The target was a STAS domain-containing protein from Shewanella.

Target sequence: MTDQTIKLDSELTIRNIQPIFARLSELLTHDKLLHIDVSQLSRVDTAGAQLLYLFSQTCNARSLKVEWQGGQPELRSNLKSLGIVIPELQSDTQEKML

Starting nanobody, numbered sequentially along the chain: QVQLVESGGGLVQAGGSLRLSCTASGRTFSINATAWFRQAPGKEREFLATVYFDDDEAYYMDSVKGRFTISRDKGKNTVYLQMDSLKPEDTAVYYCTAKLKDPPYLRYWGQGTQVTVSS

This is the structural model for those sequences.
């Protein structure tokens, strides 16, 4: 399975975005489960947030098989302050149906 | 729209086996995939395995591949996680989840079931 995994480090910013963008673009060409692990990610700038947003929107629009792992409160706060919503990272707002 | 109930957790010796069950109710036709996660004390939740209902394809993280098997019983709306060769580091609360067909990002969570592996 896990050859389709990308694990992000503590930050995703303009300084390190190019190789991550390239890796995510490559993953989008495969017909397998995509696993994106953001469990260590805490700091994003606008470029990083927009990349995650684009990846989420693309996966959803194409109905790709994707599993997101992690989403620290700090990451969610940073995304909120940038005005960017990534549905898969709103796990504290996903409640089981009553 | 969808309720999930896990069962089958408990205490087991290292090297042993345990089978978790997750029964779905409600609008079960709306489910695209089920997945198992776990969370050990002081650690983040960890994705383990998923099965997609349209093609019955199952996917496993390397940490459990070869030891855990996800399967389903369509007649009972039940998904199973067979856990073999259990290790103390598998000790965690195990969660069953379901992703909907529409919207595809919406996920429902069960309450969790405790698995404790003793040496």
């Amino acid at each position: 399975m896990t050859d389709q995994t990308i694990k992000l480090d503590s930050e995703l910013t303009i300084r390190n975005i190019q190789p991550i963008f390239a890796r995510l673009s490559e993953l989008l060409t495969h017909d397998k489960l995509l696993h994106i692990d953001v469990s260590q990610l805490s700091r994003v700038d606008t470029a990083g947030a927009q990349l995650l947003y684009l990846f989420s929107q693309t996966c959803n629009a194409r109905s790709l098989k994707v599993e997101w792992q992690g989403g620290q409160p700090e990451l969610r706060s940073n995304l909120k302050s940038l005005g960017i919503v990534i549905p898969e990272l709103q796990s504290d707002t996903q409640e089981k149906m009553l | 729209q969808v309720q999930l109930v896990e069962s089958g957790g408990g205490l087991v010796q290292a090297g042993g086996s345990l089978r978790l069950s997750c029964t779905a109710s409600g609008r079960t036709f709306s489910i695209n995939a089920t997945a198992w996660f776990r969370q050990a004390p002081g650690k983040e939740r960890e994705f383990l395995a998923t099965v997609y209902f349209d093609d019955d394809e199952a996917y496993y993280m390397d940490s459990v591949k070869g030891r855990f098997t996800i399967s389903r019983d369509k007649g009972k709306n039940t998904v199973y996680l067979q856990m073999d060769s259990l290790k103390p580091e598998d000790t965690a609360v195990y969660y069953c989840t379901a992703k909907l067909k529409d919207p595809p990002y919406l996920r429902y969570w069960g309450q969790g079931t405790q698995v404790t592996v003793s040496s």

All structures and binding outcomes below were predicted by computer rather than measured.

## Position 99

The predicted affinity conferred by isoleucine in place of Lys99, in CDR3, trailed far behind that of the starting design, the first incumbent. The lysine had donated a hydrogen bond to the backbone of target Val66. A hydrocarbon side chain cannot do this, which may explain why no reliable complex emerged.

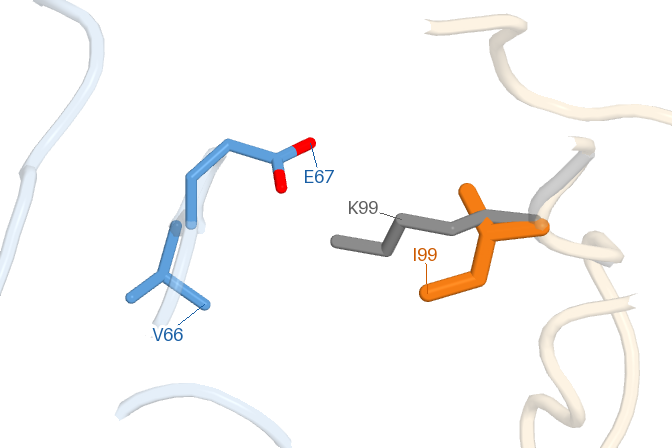
Isoleucine (orange) in place of Lys99 (gray), laid onto the earlier pose, with target Val66 and Glu67 (blue). Dashes in these pictures mark polar contacts in a single prediction; a bond that most other predictions lack is treated as absent in the text.

## Position 50

With tyrosine in place of Thr50, in CDR2, modelled binding came out far weaker than for the incumbent. The threonine had rested against target Leu33. The candidate found no convincing pose, perhaps for lack of room for a ring.

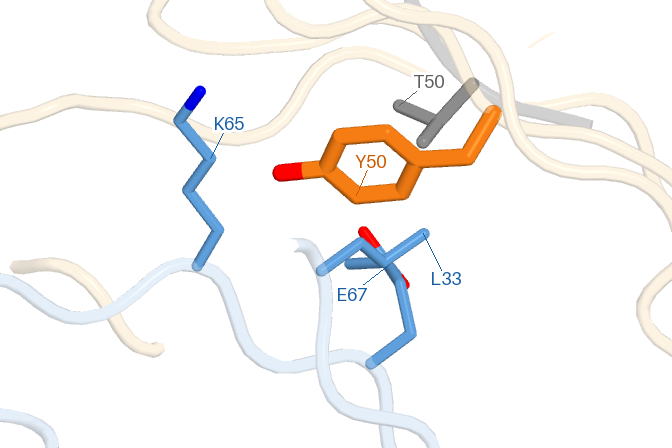
Tyrosine in place of Thr50, with target Leu33, Lys65 and Glu67.

## Position 50 again

Asparagine in place of Thr50 also brought a steep predicted decline from the incumbent and an uncertain pose. Asparagine is much smaller than tyrosine, so the two results together suggested that threonine's compact shape and methyl group particularly suited target Leu33.

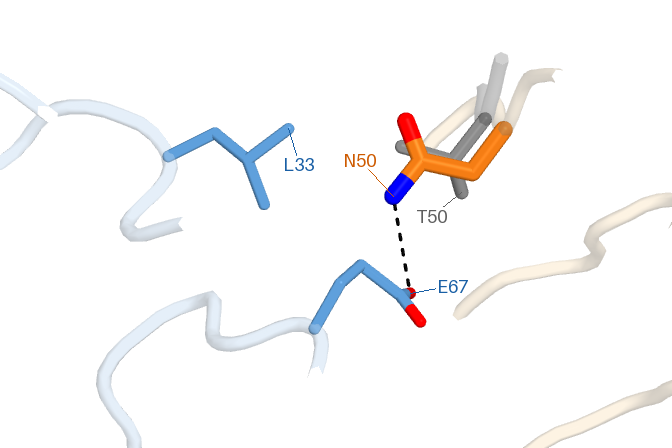
Asparagine in place of Thr50, with target Leu33 and Glu67.

## Position 108

For leucine in place of Tyr108, in CDR3, computed binding deteriorated relative to the incumbent. The tyrosine had no stable contact, and the leucine only grazed target Gln94 and Glu95. Elsewhere, binder Asp62 lost its hydrogen bond to target Thr2, hinting at an indirect effect.

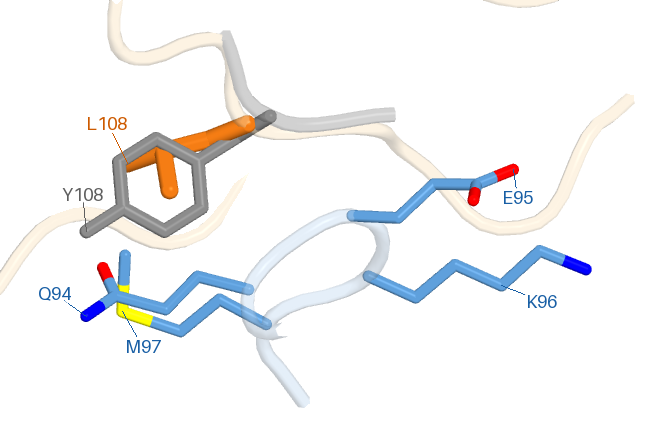
Leucine in place of Tyr108, with target Gln94, Glu95, Lys96 and Met97.

## Position 52

The predicted affinity with histidine in place of Tyr52, in CDR2, fell far short of the incumbent's. The tyrosine had lain against target Leu33 and Lys65. Histidine's smaller, more polar ring probably covered their hydrocarbon surfaces poorly, and no dependable pose was found.

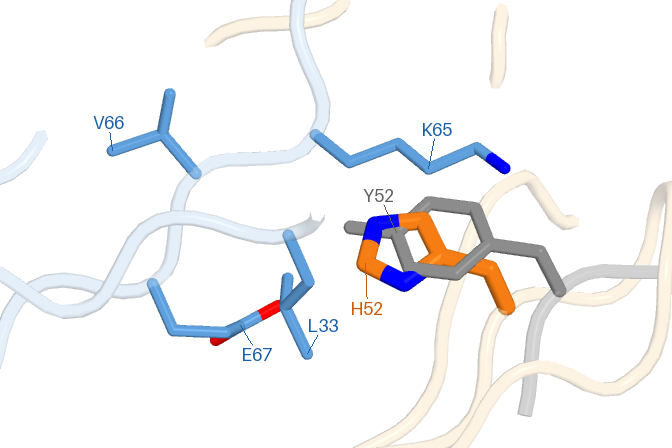
Histidine in place of Tyr52, with target Leu33, Lys65, Val66 and Glu67.

## Position 52 again

With valine in place of Tyr52, modelled binding likewise came out far weaker, without a credible complex. Neither a smaller ring nor a short hydrophobic group had sufficed, so tyrosine's reach toward target Leu33 and Lys65 appeared to matter.

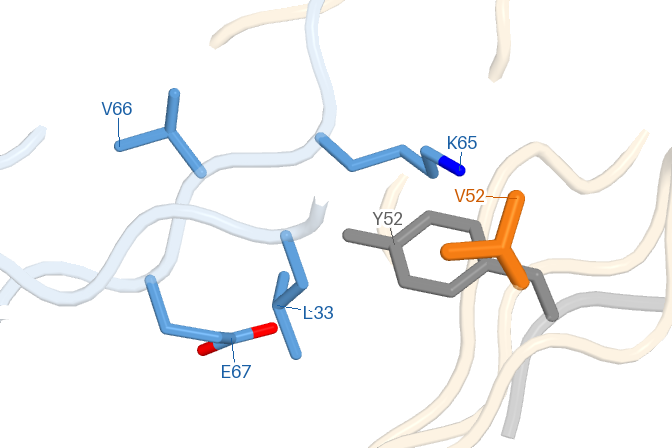
Valine in place of Tyr52, with target Leu33, Lys65, Val66 and Glu67.

## Position 103

Alanine in place of Pro103, in CDR3, produced a predicted decline from the incumbent. Neither residue held a steady contact, and binder Tyr105 actually gained packing and a hydrogen bond with target Asn60. The contacts did not explain the loss; proline may have usefully stiffened the loop.

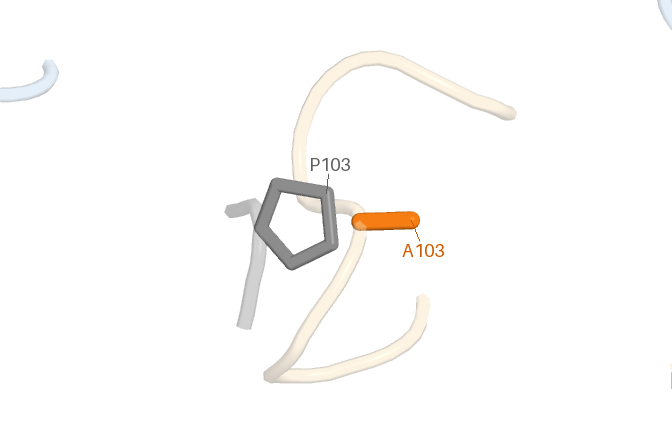
Alanine in place of Pro103, with no target residue near enough to draw.

## Position 104

For arginine in place of Pro104, in CDR3, computed binding persisted essentially unchanged, and the incumbent stayed. Proline's packing against target Asn60 gave way to packing and a hydrogen bond with target Ser63, while binder Trp109 met target Asp92. The exchange was apparently an even one.

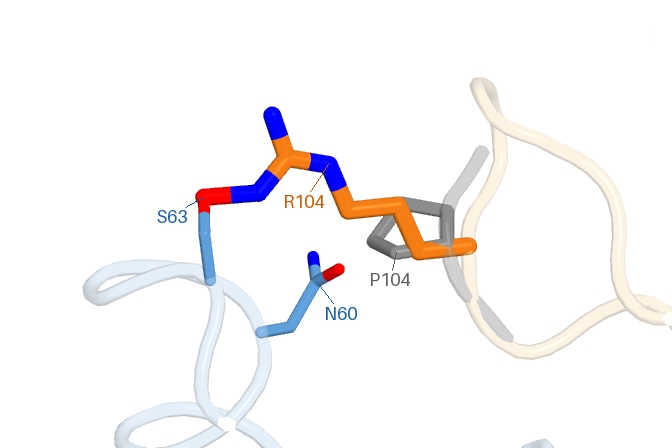
Arginine in place of Pro104, with target Asn60 and Ser63.

## Position 59

The predicted affinity conferred by tryptophan in place of Tyr59, in CDR2, exceeded that of the incumbent, and the edit was carried forward. The tyrosine had touched target Met1, Leu33 and Lys65, hydrogen bonding to the last. Tryptophan kept Leu33 and lay against target Gln4 and Lys32 instead, while binder Trp109 reached target Gln94. The broader ring's packing seemingly outweighed the lost hydrogen bond.

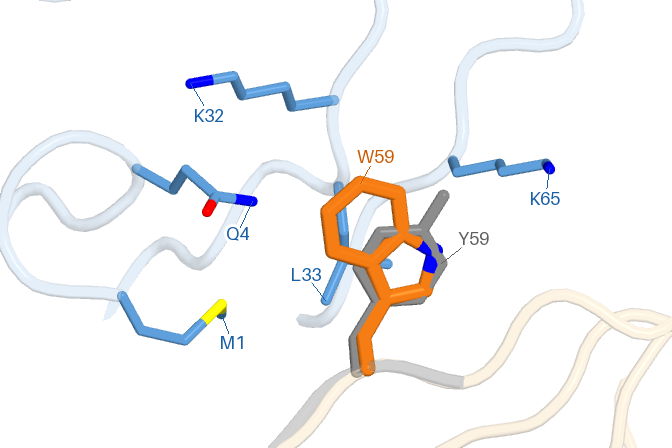
Tryptophan in place of Tyr59, with target Met1, Gln4, Lys32, Leu33 and Lys65.

## Position 106

With phenylalanine in place of Leu106, in CDR3, modelled binding came out far weaker than for the new incumbent. Neither side chain engaged the target steadily. Binder Asp54 gained a salt bridge to target Lys65, but binder Phe47 and Thr50 left target Leu33, and binder Asp62 lost its hydrogen bond to the backbone of target Met1. The damage therefore seemed indirect.

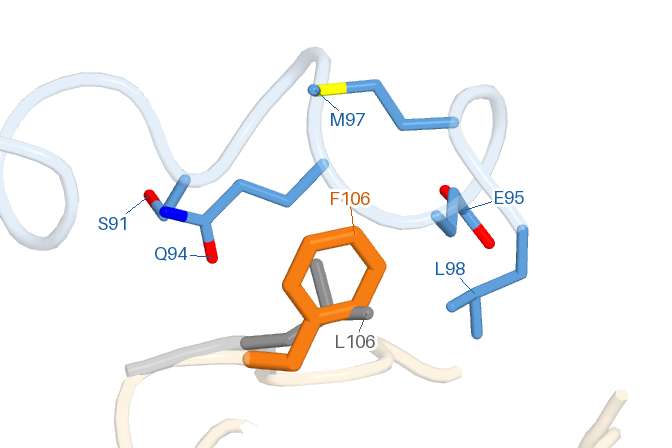
Phenylalanine in place of Leu106, with target Ser91, Gln94, Glu95, Met97 and Leu98.

## Position 104 again

Aspartate in place of Pro104 caused a large predicted decline from the incumbent. The contact with target Asn60 went unreplaced, and binder Met61 and Asp62 lost their hold on the target's first residues, Met1 and Thr2. Since arginine had been tolerated, the likely problem was aspartate's short reach or negative charge, rather than the loss of proline alone.

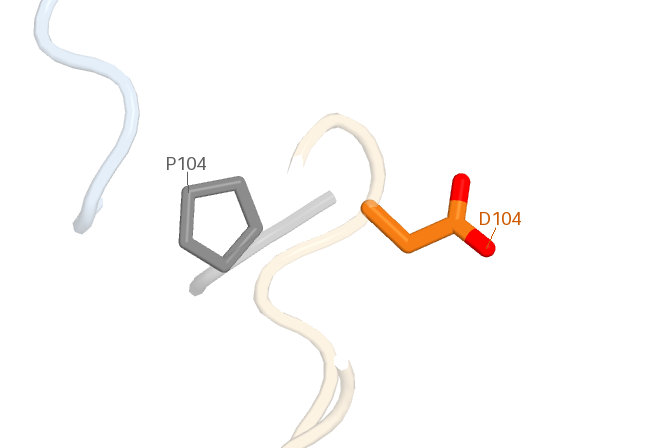
Aspartate in place of Pro104, with the old binder laid onto the new pose and no target residue near enough to draw.

## Position 57

For asparagine in place of Glu57, in CDR2, computed binding deteriorated sharply. In the incumbent, the glutamate had formed a salt bridge with target Lys65; the neutral amide made no lasting contact. Binder Asp54 took up that lysine and binder Tyr52 hydrogen bonded to target Glu67, but packing was lost at target Leu33 and Lys32. The original charge pair may have helped align this surface.

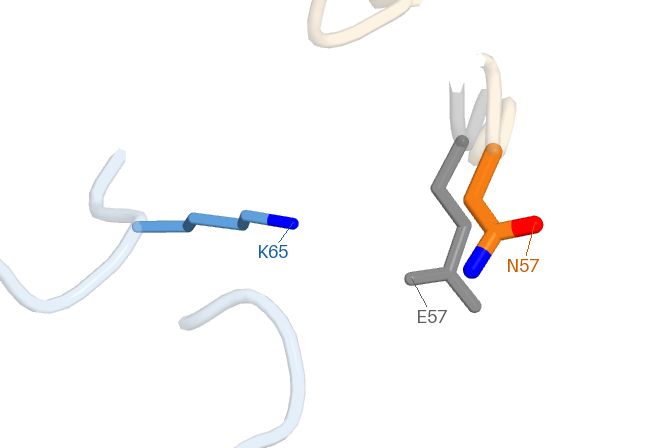
Asparagine in place of Glu57, with target Lys65.

## Position 106 again

The predicted affinity with glutamine in place of Leu106 trailed the incumbent's. Glutamine also made no steady contact. Binder Lys99 gained a salt bridge to target Glu67, but binder Phe47 and Thr50 again left target Leu33, and binder Asp62 released target Thr2. With both aromatic and polar replacements unsettling other contacts, leucine plausibly supported the binder's own shape.

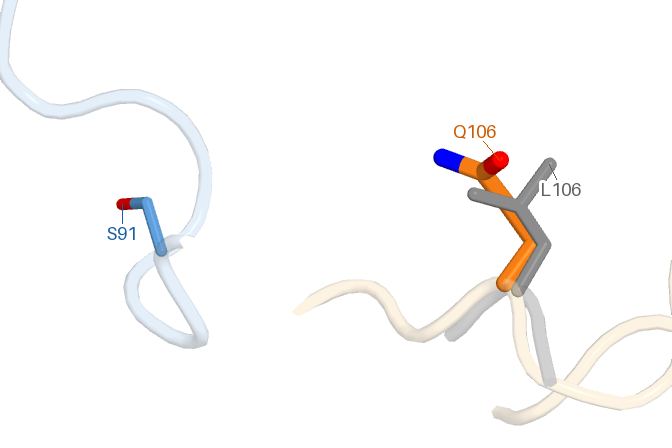
Glutamine in place of Leu106, with target Ser91.

## Position 54

With lysine in place of Asp54, in CDR2, modelled binding came out weaker than for the incumbent. The aspartate had only brushed target Lys65, and the new lysine, possibly repelled by it, found no partner. The pose shifted: binder Thr50 and Tyr52 hydrogen bonded to target Glu67, while packing was lost at target Leu33 and Gln4.

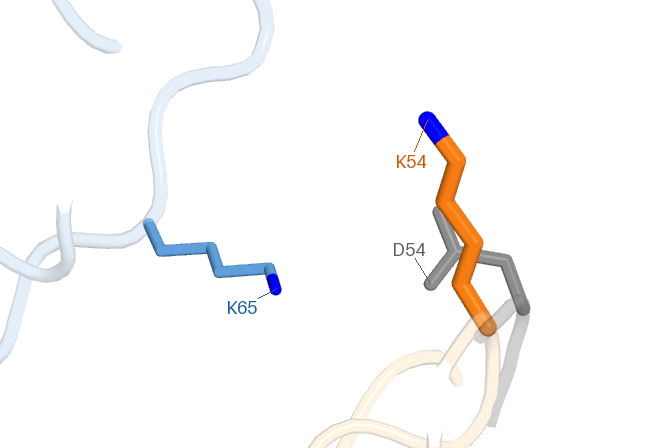
Lysine in place of Asp54, with target Lys65.

## Position 107

Threonine in place of Arg107, in CDR3, led to a severe predicted decline from the incumbent, with no trustworthy pose. The arginine had formed a salt bridge with target Glu67, for which threonine has neither the length nor the charge.

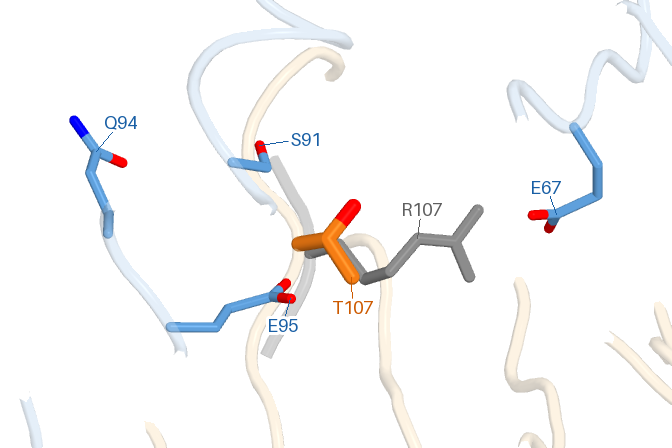
Threonine in place of Arg107, with target Glu67, Ser91, Gln94 and Glu95.

## Position 105

For arginine in place of Tyr105, in CDR3, computed binding improved on the incumbent, and the edit was kept. Arginine preserved tyrosine's packing against target Pro87 and Glu88, adding a salt bridge to Glu88, hydrogen bonds to target Ser56 and Gln57, and the contact with target Asn60 that binder Pro104 gave up. Binder Tyr52 and Lys99 also engaged target Glu67. A long side chain with a charged, hydrogen-donating tip appeared well matched to this polar, acidic patch.

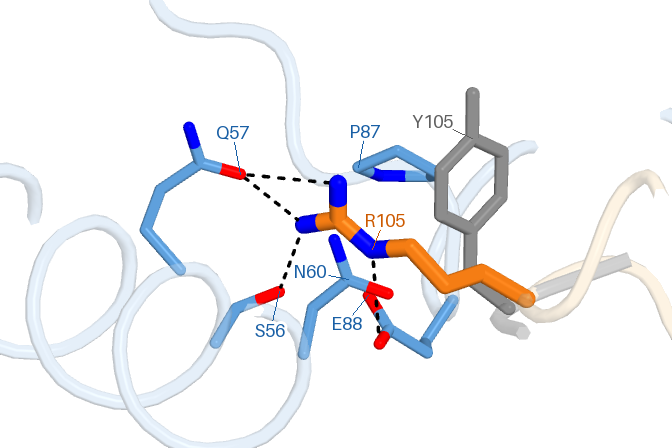
Arginine in place of Tyr105, with target Ser56, Gln57, Asn60, Pro87 and Glu88.

## What the target wants

The best design carried Trp59 and Arg105. It had a confidently modelled interface and was predicted to bind far better than the starting nanobody.

Final sequence: QVQLVESGGGLVQAGGSLRLSCTASGRTFSINATAWFRQAPGKEREFLATVYFDDDEAWYMDSVKGRFTISRDKGKNTVYLQMDSLKPEDTAVYYCTAKLKDPPRLRYWGQGTQVTVSS

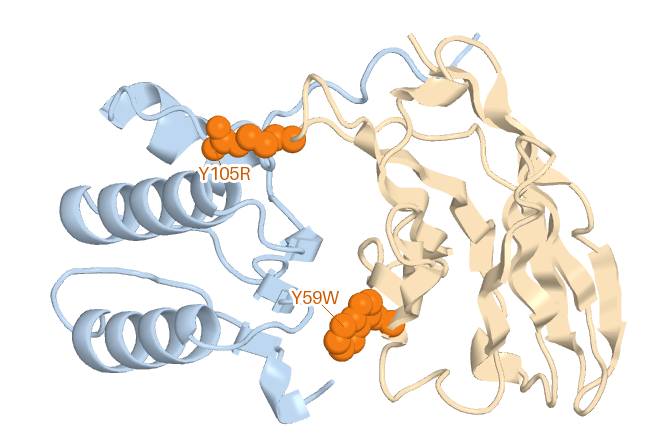
The final complex, with the target pale blue, the binder pale orange and the changed side chains as orange spheres.

The predictions favored close packing around target Leu33, supplied by binder Phe47, a compact threonine at 50, tyrosine at 52 and tryptophan at 59. They also favored complementary charges: binder Asp55 and Glu57 facing target Lys65, binder Lys99 and Arg107 facing target Glu67, and binder Arg105 facing target Glu88. Binder Met61 and Asp62 held the target's N-terminus, although they were never varied.

The predictions argued against shrinking binder residue 52, enlarging 50, neutralizing 57, 99 or 107, and placing lysine at 54 or aspartate at 104. Binder Pro103, Leu106 and Tyr108 were also best left alone, despite having had no steady target contact when edited. New polar contacts did not compensate in any candidate that lost packing around target Leu33.